# Fitting an antibody to a deazaflavin-dependent oxidoreductase

A single glutamine in a target loop is the most distinctive residue of this site, with both antibody chains gathered around it. The target is a nitroreductase family deazaflavin-dependent oxidoreductase from Actinomycetes, and the binder is an antibody Fv. Every structure and binding effect described here is computed, and none is measured.

Target sequence: MRGRARARFLWLIGRTLNRVTIPLARAGRGPWALVRHKGRRTGRTYETPLLAAPVQDGFVVELTYGPDVDWYRNITAAGGCVLVHRGVAHSVDRIDPCPTEAGLAAFGGARATVLRLLRRREFRFLHAV

Starting design: VH: DVQLQESGPSLVKPSQTLSLTCSVTGDSITRKSWSWIRKFPGNRLEYMGYVTYDGKAYYNPSLKSRISITRDTSKNQYYLDLNSVTTEDTATYYCANSRGRYWGQGTLVTVSA VL: DIVLTQSPATLSVTPGNSVSLSCRASQSVDDSLHWYQQKSHESPRLLIKYTSELVSGIPSRFSGSGSGTDFTLSINSVETEDFGMYFCQQKGPFTSTFGGGTKLEIK

Folding the sequences together gives this model.
């Protein structure tokens, strides 16, 4: 009961935030990256905003809604994606698990503190070519 | 073709700062991540750190208080500074892209009085 | 920190024979284990990435296997140009470590 209402609330917040976060991310402003992915069934290209932090061979990303969302399943099925970070497009050719503490460390500072307070636990390494 | 070339002094006195330049041709340093690695006498390799495509640096914890990796995007160069060197910092220093496909030729730096 | 232990330290082989080089990690590195060759007076050359992926331009006599903590580089029918040092490397998001190396030399 509580989980379904929480999920609907988070979905509404996500939709509203995307009206601001996607244009900012395209302009290379703010903390948001865009994952550009192709639908498994539609073949259409979609862009989804997410938090990303650059690391050695790519990016750590945070899965706000967990791994069972369409965009993540799309990039897993394709074995890659394009990640736009600070307005620069990166070709991603590999996706790996990321331990929670490594993920929080990649964001660091205030971002890590906020993610920890929101009890975010799902991170992935997106390896950029 | 991507090419990397290290340059800098071959002799540094103890307590000084070791400063090296890596010049990159064939790709922009603003699109990839770039690393420094060193090889000690006795053939031991040590990963020193890297700088991201957007200029953020990460360092081997064993060097964290002494190391700085920076870049100059207008010259397409990135740099290594290693402070307070001792004779134990004598090594061949390599620059490389972070994926390890492209390496410079290496430069031997000797630390001695 | 993750320690990579390579064995043997030195491996003598007659050209034409096959060899295997071992790399053991102090904790699981999943498949993030890479192999380099370094000949005298040369820079390291990447041979294998992610345990078993042969890098473009590397001869097919090189192969990699393993998982977690135990990894092997195999050279099928060693050629004279294969003598030199071999290093394993693990890579994390922030740093990396190398093994101590195995010297492959002519018997």
């Amino acid at each position: 009961m509580r989980g379904r209402a929480r999920a609907r609330f988070l979905w509404l917040i996500g939709r509203t935030l995307n009206r601001v976060t996607i244009p900012l991310a395209r302009a290379g402003r703010g903390p948001w990256a865009l994952v550009r992915h192709k639908g498994r069934r539609t073949g259409r290209t979609y862009e989804t905003p997410l938090l990303a932090a650059p690391v050695q061979d790519g990016f750590v990303v945070e899965l706000t809604y967990g791994p069972d969302v369409d965009w993540y399943r799309n990039i897993t099925a394709a074995g890659g994606c394009v990640l736009v970070h600070r307005g620069v497009a990166h070709s991603v050719d590999r996706i790996d698990p990321c331990p929670t503490e490594a993920g929080l460390a990649a964001f660091g500072g205030a971002r890590a503190t906020v993610l920890r307070l929101l009890r975010r636990r799902e991170f992935r390494f997106l390896h950029a070519v | 073709d991507v090419q990397l070339q290290e340059s800098g002094p071959s002799l540094v006195k103890p307590s000084q700062t070791l400063s090296l330049t890596c010049s990159v041709t064939g790709d922009s340093i603003t699109r990839k991540s770039w690393s420094w690695i060193r090889k000690f006498p006795g053939n031991r390799l040590e990963y020193m750190g890297y700088v991201t495509y957007d200029g953020k640096a990460y360092y081997n914890p064993s060097l964290k208080s002494r190391i700085s990796i920076t870049r100059d995007t207008s010259k397409n160069q990135y740099y290594l500074d290693l402070n307070s060197v001792t004779t134990e910092d004598t090594a061949t220093y390599y620059c490389a892209n972070s994926r390890g496909r492209y390496w410079g030729q290496g430069t031997l730096v000797t630390v001695s009085a | 920190d993750i320690v990579l232990t390579q064995s043997p330290a030195t491996l003598s082989v007659t050209p034409g024979n096959s060899v295997s080089l071992s790399c053991r990690a102090s904790q699981s590195v999943d498949d993030s284990l890479h192999w380099y060759q370094q000949k005298s007076h040369e820079s390291p050359r990447l041979l294998i990435k992610y345990t078993s992926e042969l890098v473009s331009g590397i001869p097919s006599r090189f192969s990699g296997s393993g998982s977690g903590t135990d990894f092997t580089l195999s050279i099928n029918s060693v050629e004279t140009e294969d003598f030199g040092m071999y290093f394993c490397q693990q890579k994390g998001p922030f740093t990396s470590t190398f093994g101590g190396g195995t010297k492959l030399e002519i018997k």

Numbering runs sequentially along each chain rather than following an antibody scheme. The glutamine is target Q56, flanked by nonpolar V55 and acidic D57. Each trial makes a replacement in the parent, meaning the best design so far.

## Trial 1: heavy-chain Y53M

Heavy-chain Y53, in CDR-H2, rests against target P54, F59, H85, V88 and H90 and hydrogen-bonds to H85. With Y53M, the binder is predicted to perform like the parent, which stays.

Methionine reaches only target G58 and F59, and heavy-chain D54 loses its salt bridge to target R86. New contacts from heavy-chain R31 and S33 may compensate.

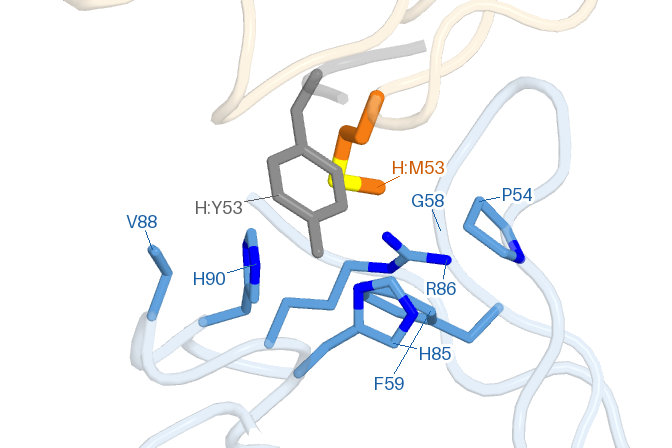
Heavy-chain Y53M near target F59, H85 and H90, with the old side chain gray, the new one orange and target residues blue. Dashes in these pictures mark polar contacts in a single prediction; the discussion ignores those that don't recur across predictions.

## Trial 2: light-chain S96T

Light-chain S96, in CDR-L3, only grazes target Q56. The predicted effect of S96T on binding is neutral, so serine remains.

Threonine hydrogen-bonds to Q56. That glutamine already has several partners, so another may add little.

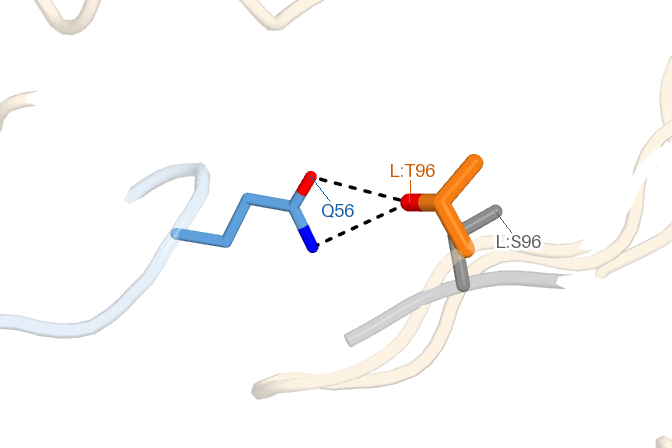
Light-chain S96T beside target Q56.

## Trial 3: heavy-chain Y53Q

Y53Q replaces the heavy-chain ring that spans target P54, F59, H85, V88 and H90 with a flexible amide. Recognition is expected to continue unaltered, and the parent stands.

Glutamine keeps contact with F59 and H90, while heavy-chain D54 picks up target P54 and heavy-chain R99 engages target D57. Tyrosine's bonds to H85 again seem dispensable.

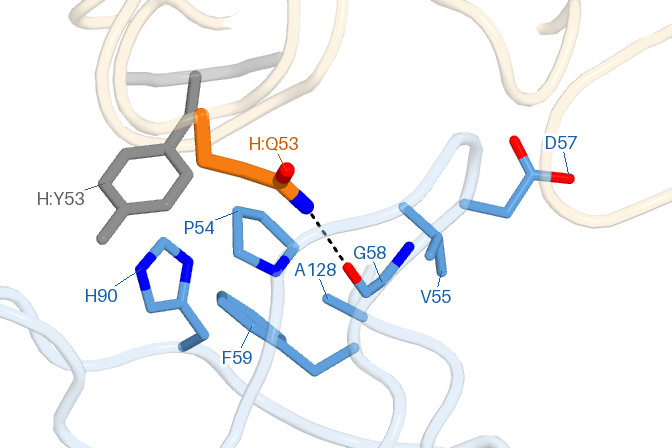
Heavy-chain Y53Q with target P54, F59 and H90.

## Trial 4: heavy-chain R31Y

Heavy-chain R31, in CDR-H1, hydrogen-bonds to the backbone of target A89. In this binder, R31Y reduces predicted binding and is dropped.

Tyrosine lies against target V88 instead, and light-chain G92 loses its backbone bond to target Q56. The added packing apparently fails to repay these lost bonds.

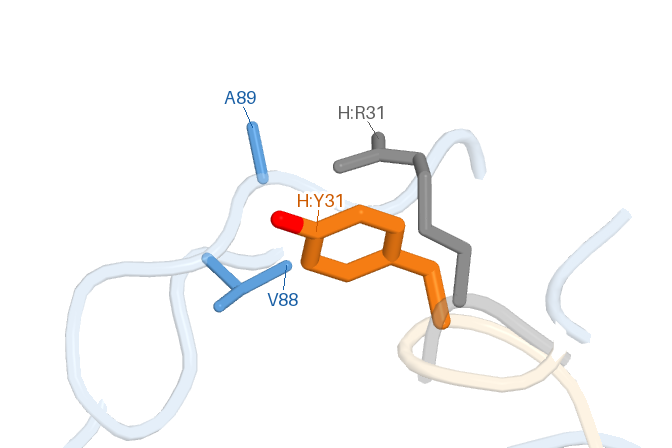
Heavy-chain R31Y near target V88 and A89.

## Trial 5: light-chain E53I

Light-chain E53, in CDR-L2, forms a salt bridge with target R94. In this model, E53I appears to leave the binder no better or worse, so glutamate stays.

Isoleucine hardly reaches R94. Light-chain D31 also pairs with that arginine, which may make one bridge expendable.

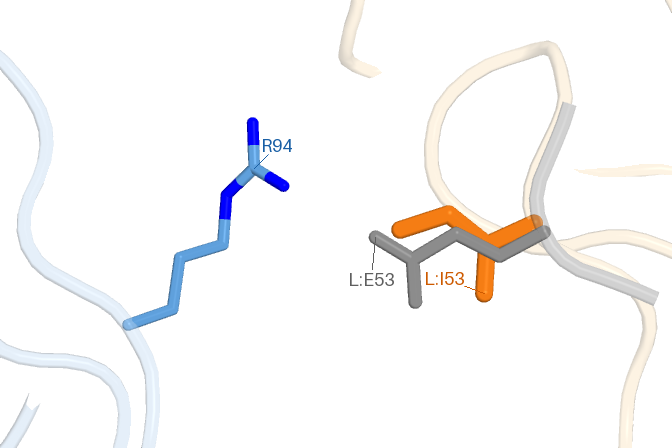
Light-chain E53I beside target R94.

## Trial 6: heavy-chain S33A

Heavy-chain S33, in CDR-H1, hydrogen-bonds to the backbone of target Q56. The S33A mutant looks like a wash in the prediction and is not kept.

Alanine merely brushes Q56, while heavy-chain R99 gains packing against target A128. The serine hydroxyl seems to contribute little.

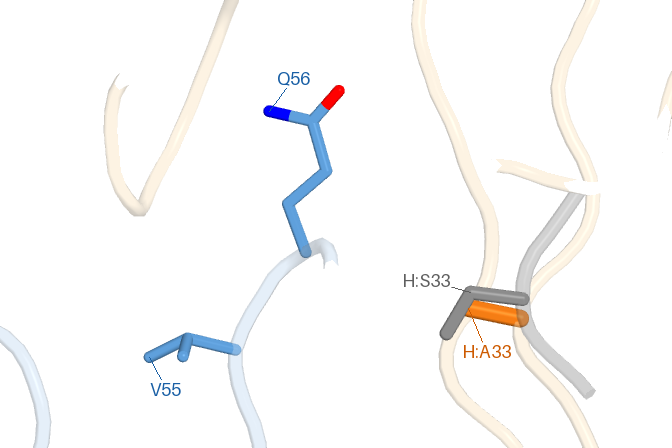
Heavy-chain S33A near target V55 and Q56.

## Trial 7: light-chain Y50L

Light-chain Y50, in CDR-L2, lies against target R94 and H127 and hydrogen-bonds to the latter. With Y50L, the binder is predicted to underperform the parent, so tyrosine stays.

Leucine keeps R94 but loses H127. Salt bridges from light-chain E53 to target R94 and from heavy-chain R99 to target D93 also disappear. The ring and its hydroxyl probably help organize this patch.

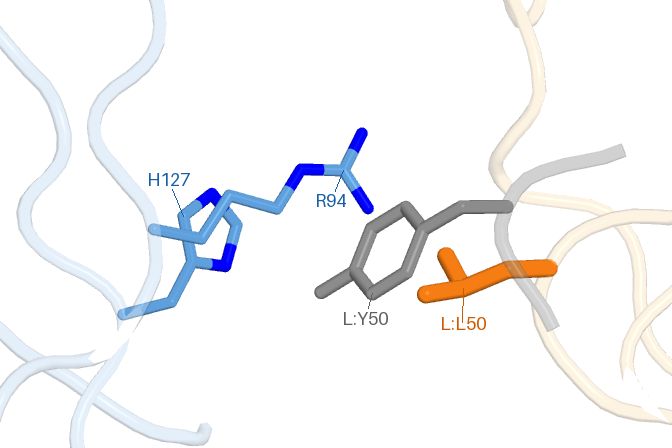
Light-chain Y50L with target R94 and H127.

## Trial 8: heavy-chain R99H

Heavy-chain R99, in CDR-H3, pairs with target D93 and hydrogen-bonds to the backbone of target A128. The computed effect of R99H is neutral, leaving the parent unchanged.

Histidine preserves the A128 bond and settles against target D57 and V129, which plausibly offsets the lost salt bridge.

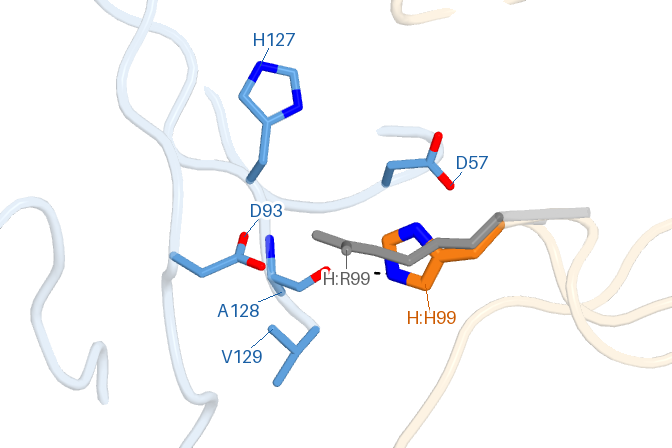
Heavy-chain R99H among target D57, D93, A128 and V129.

## Trial 9: light-chain P93L

Light-chain P93, in CDR-L3, touches target V55 and F125 and shares a backbone hydrogen bond with target Q56. With P93L, recognition is expected to improve, and this design becomes the parent.

Leucine keeps those contacts and extends to target V60 and A102. It likely fills a hydrophobic pocket that the compact proline only partly occupies.

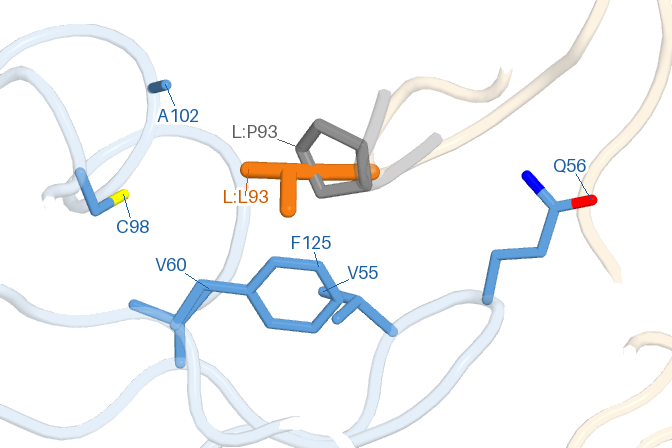
Light-chain P93L among target V55, V60, A102 and F125.

## Trial 10: light-chain L93T

Light-chain L93 contacts target V55, V60, A102 and F125, with its backbone bonded to target Q56. In this binder, L93T weakens predicted binding, so leucine stays.

Threonine reaches only V55 and F125, and light-chain positions 92, 93 and 95 all lose their backbone bonds to Q56. A short, polar side chain seems to underfill the pocket and unsettle the loop.

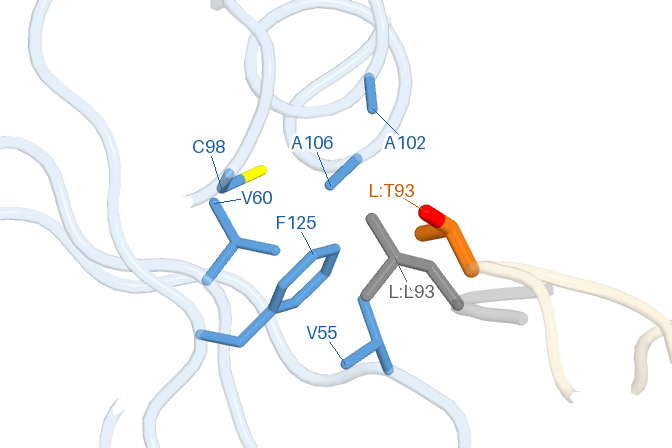
Light-chain L93T with target V55, V60, A102 and F125.

## Trial 11: light-chain L93F

L93F puts an aromatic ring where the light-chain leucine meets target V55, V60, A102 and F125. In this model, the binder appears no better or worse for it, and leucine is retained.

Phenylalanine keeps those contacts and the bond to target Q56, adding target C98 and A106. The pocket apparently accepts more bulk without rewarding it.

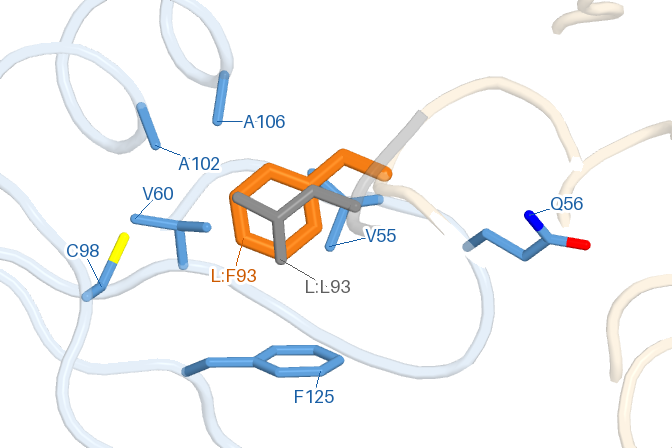
Light-chain L93F among target V55, V60, C98, A102, A106 and F125.

## Trial 12: light-chain S96F

Light-chain S96 sits just within reach of target Q56. The S96F mutant looks like a step backward in the prediction and is discarded.

The ring presses against Q56, while light-chain G92 and L93 lose their backbone bonds to it. Since threonine is tolerated here, crowding is the likely problem.

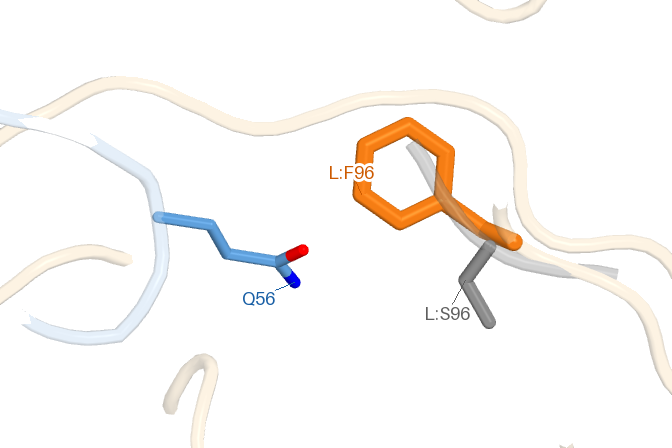
Light-chain S96F beside target Q56.

## Trial 13: heavy-chain S33H

S33H replaces the heavy-chain serine that bonds to the backbone of target Q56. The binder is predicted to outperform the parent and takes its place.

Histidine packs against Q56 and hydrogen-bonds to the backbones of target V55 and G58. Heavy-chain Y47 and R99 also gain packing. The imidazole probably spans the target loop in a way that neither serine nor alanine can.

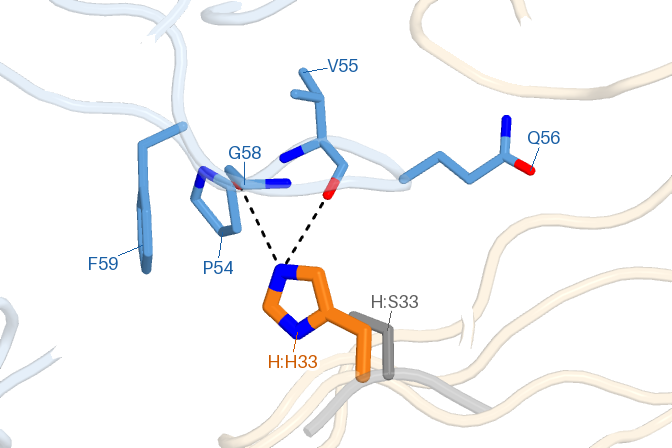
Heavy-chain S33H with target V55, Q56 and G58.

## Trial 14: heavy-chain Y53H

In the current parent, heavy-chain Y53 touches target F59, H85, V88 and H90 and hydrogen-bonds to H85. The predicted effect of Y53H is favorable, making this the new parent.

Histidine keeps that packing and the bond to the H85 side chain, and adds target R86. Heavy-chain H33 trades packing on target Q56 for target F59. A compact polar ring may fit this patch better than tyrosine while covering more of it than methionine or glutamine, although those were tried before H33 was present.

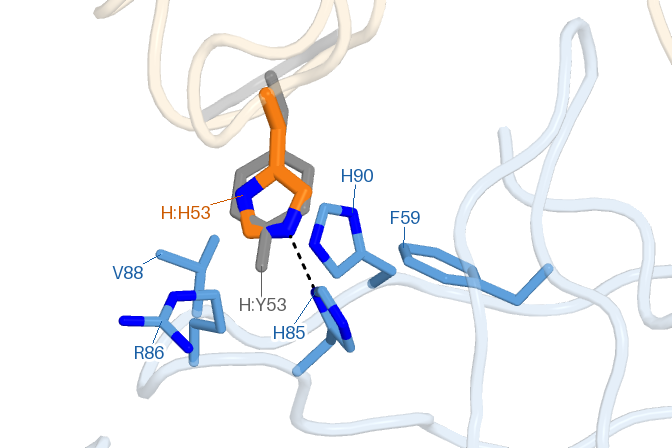
Heavy-chain Y53H among target F59, H85, R86, V88 and H90.

## Trial 15: light-chain Y50R

Light-chain Y50 still lies against target R94 and H127, hydrogen-bonding to the histidine. Should Y50R be made, recognition is expected to deteriorate, so the parent stands.

Arginine forms a salt bridge with target D93 but brings positive charge close to R94. Like leucine, it loses H127, which is probably the shared cost; repulsion may add to it.

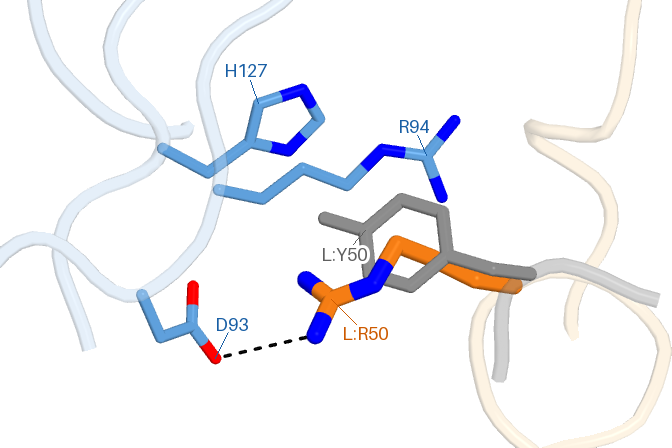
Light-chain Y50R with target D93, R94 and H127.

## Trial 16: heavy-chain K32V

Heavy-chain K32, in CDR-H1, makes only glancing contact with target V129 in this parent. Here K32V reduces predicted binding and is not adopted.

Valine touches V129 just as lightly, and heavy-chain S98 loses packing against target Q56. These small changes do not clearly explain the result.

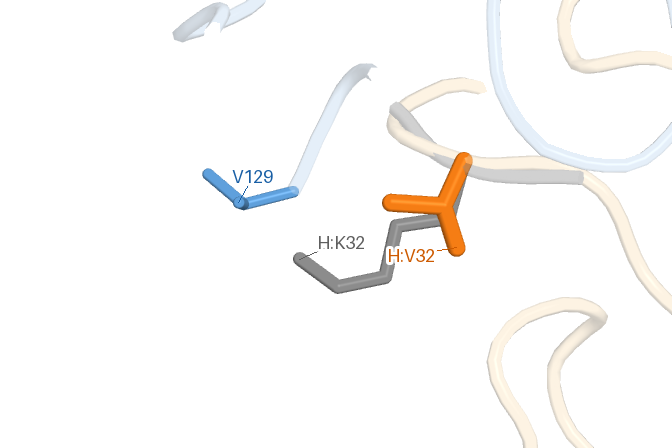
Heavy-chain K32V near target V129.

## Trial 17: light-chain G92T

Light-chain G92, in CDR-L3, hydrogen-bonds to target Q56 through its backbone. In this model, G92T appears neither to help nor to hurt binding, so glycine stays.

Threonine makes the same bond, suggesting that the main chain does the work here.

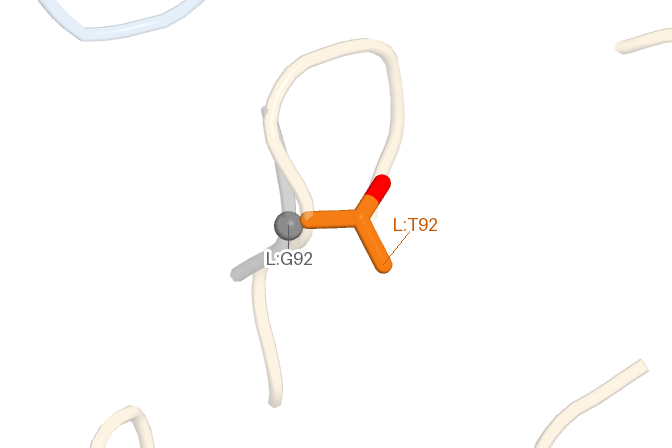
Light-chain G92T, with no target residue close enough to be drawn.

## The resulting design

The best design carries heavy-chain S33H + Y53H and light-chain P93L. It is predicted to bind far better than the starting design, with a confidently modelled interface.

Final design: VH: DVQLQESGPSLVKPSQTLSLTCSVTGDSITRKHWSWIRKFPGNRLEYMGYVTHDGKAYYNPSLKSRISITRDTSKNQYYLDLNSVTTEDTATYYCANSRGRYWGQGTLVTVSA VL: DIVLTQSPATLSVTPGNSVSLSCRASQSVDDSLHWYQQKSHESPRLLIKYTSELVSGIPSRFSGSGSGTDFTLSINSVETEDFGMYFCQQKGLFTSTFGGGTKLEIK

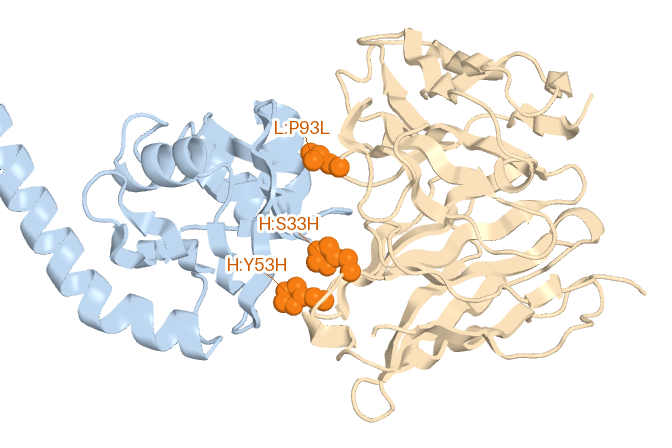
The whole final complex, with the target pale blue, the binder pale orange and side chains that differ from the start as orange spheres.

## What this target wants

The predictions favor a close grip on the target loop from V55 to G58. Heavy-chain Y47 and Y50 and the light-chain backbone at 92, 93 and 95 hold target Q56, while light-chain K91 pairs with target D57. Histidine at heavy-chain 33 extends that grip to the backbone on either side.

Around the loop, they favor a sizeable hydrophobe, leucine or phenylalanine, at light-chain 93 for the pocket of target V55, V60, A102 and F125. Histidine suits heavy-chain 53, against target F59, H85 and H90, and tyrosine suits light-chain 50, against target R94 and H127. The salt bridges from light-chain E53 and heavy-chain R99 each look negotiable.

The predictions disfavor a short polar residue at light-chain 93, a bulky ring at light-chain 96, and replacements at light-chain 50 that give up target H127. Heavy-chain R31 and K32 are best left alone on this limited evidence. Above all, avoid disturbing the CDR-L3 backbone bonds to target Q56, since every trial that loses them is predicted to bind worse.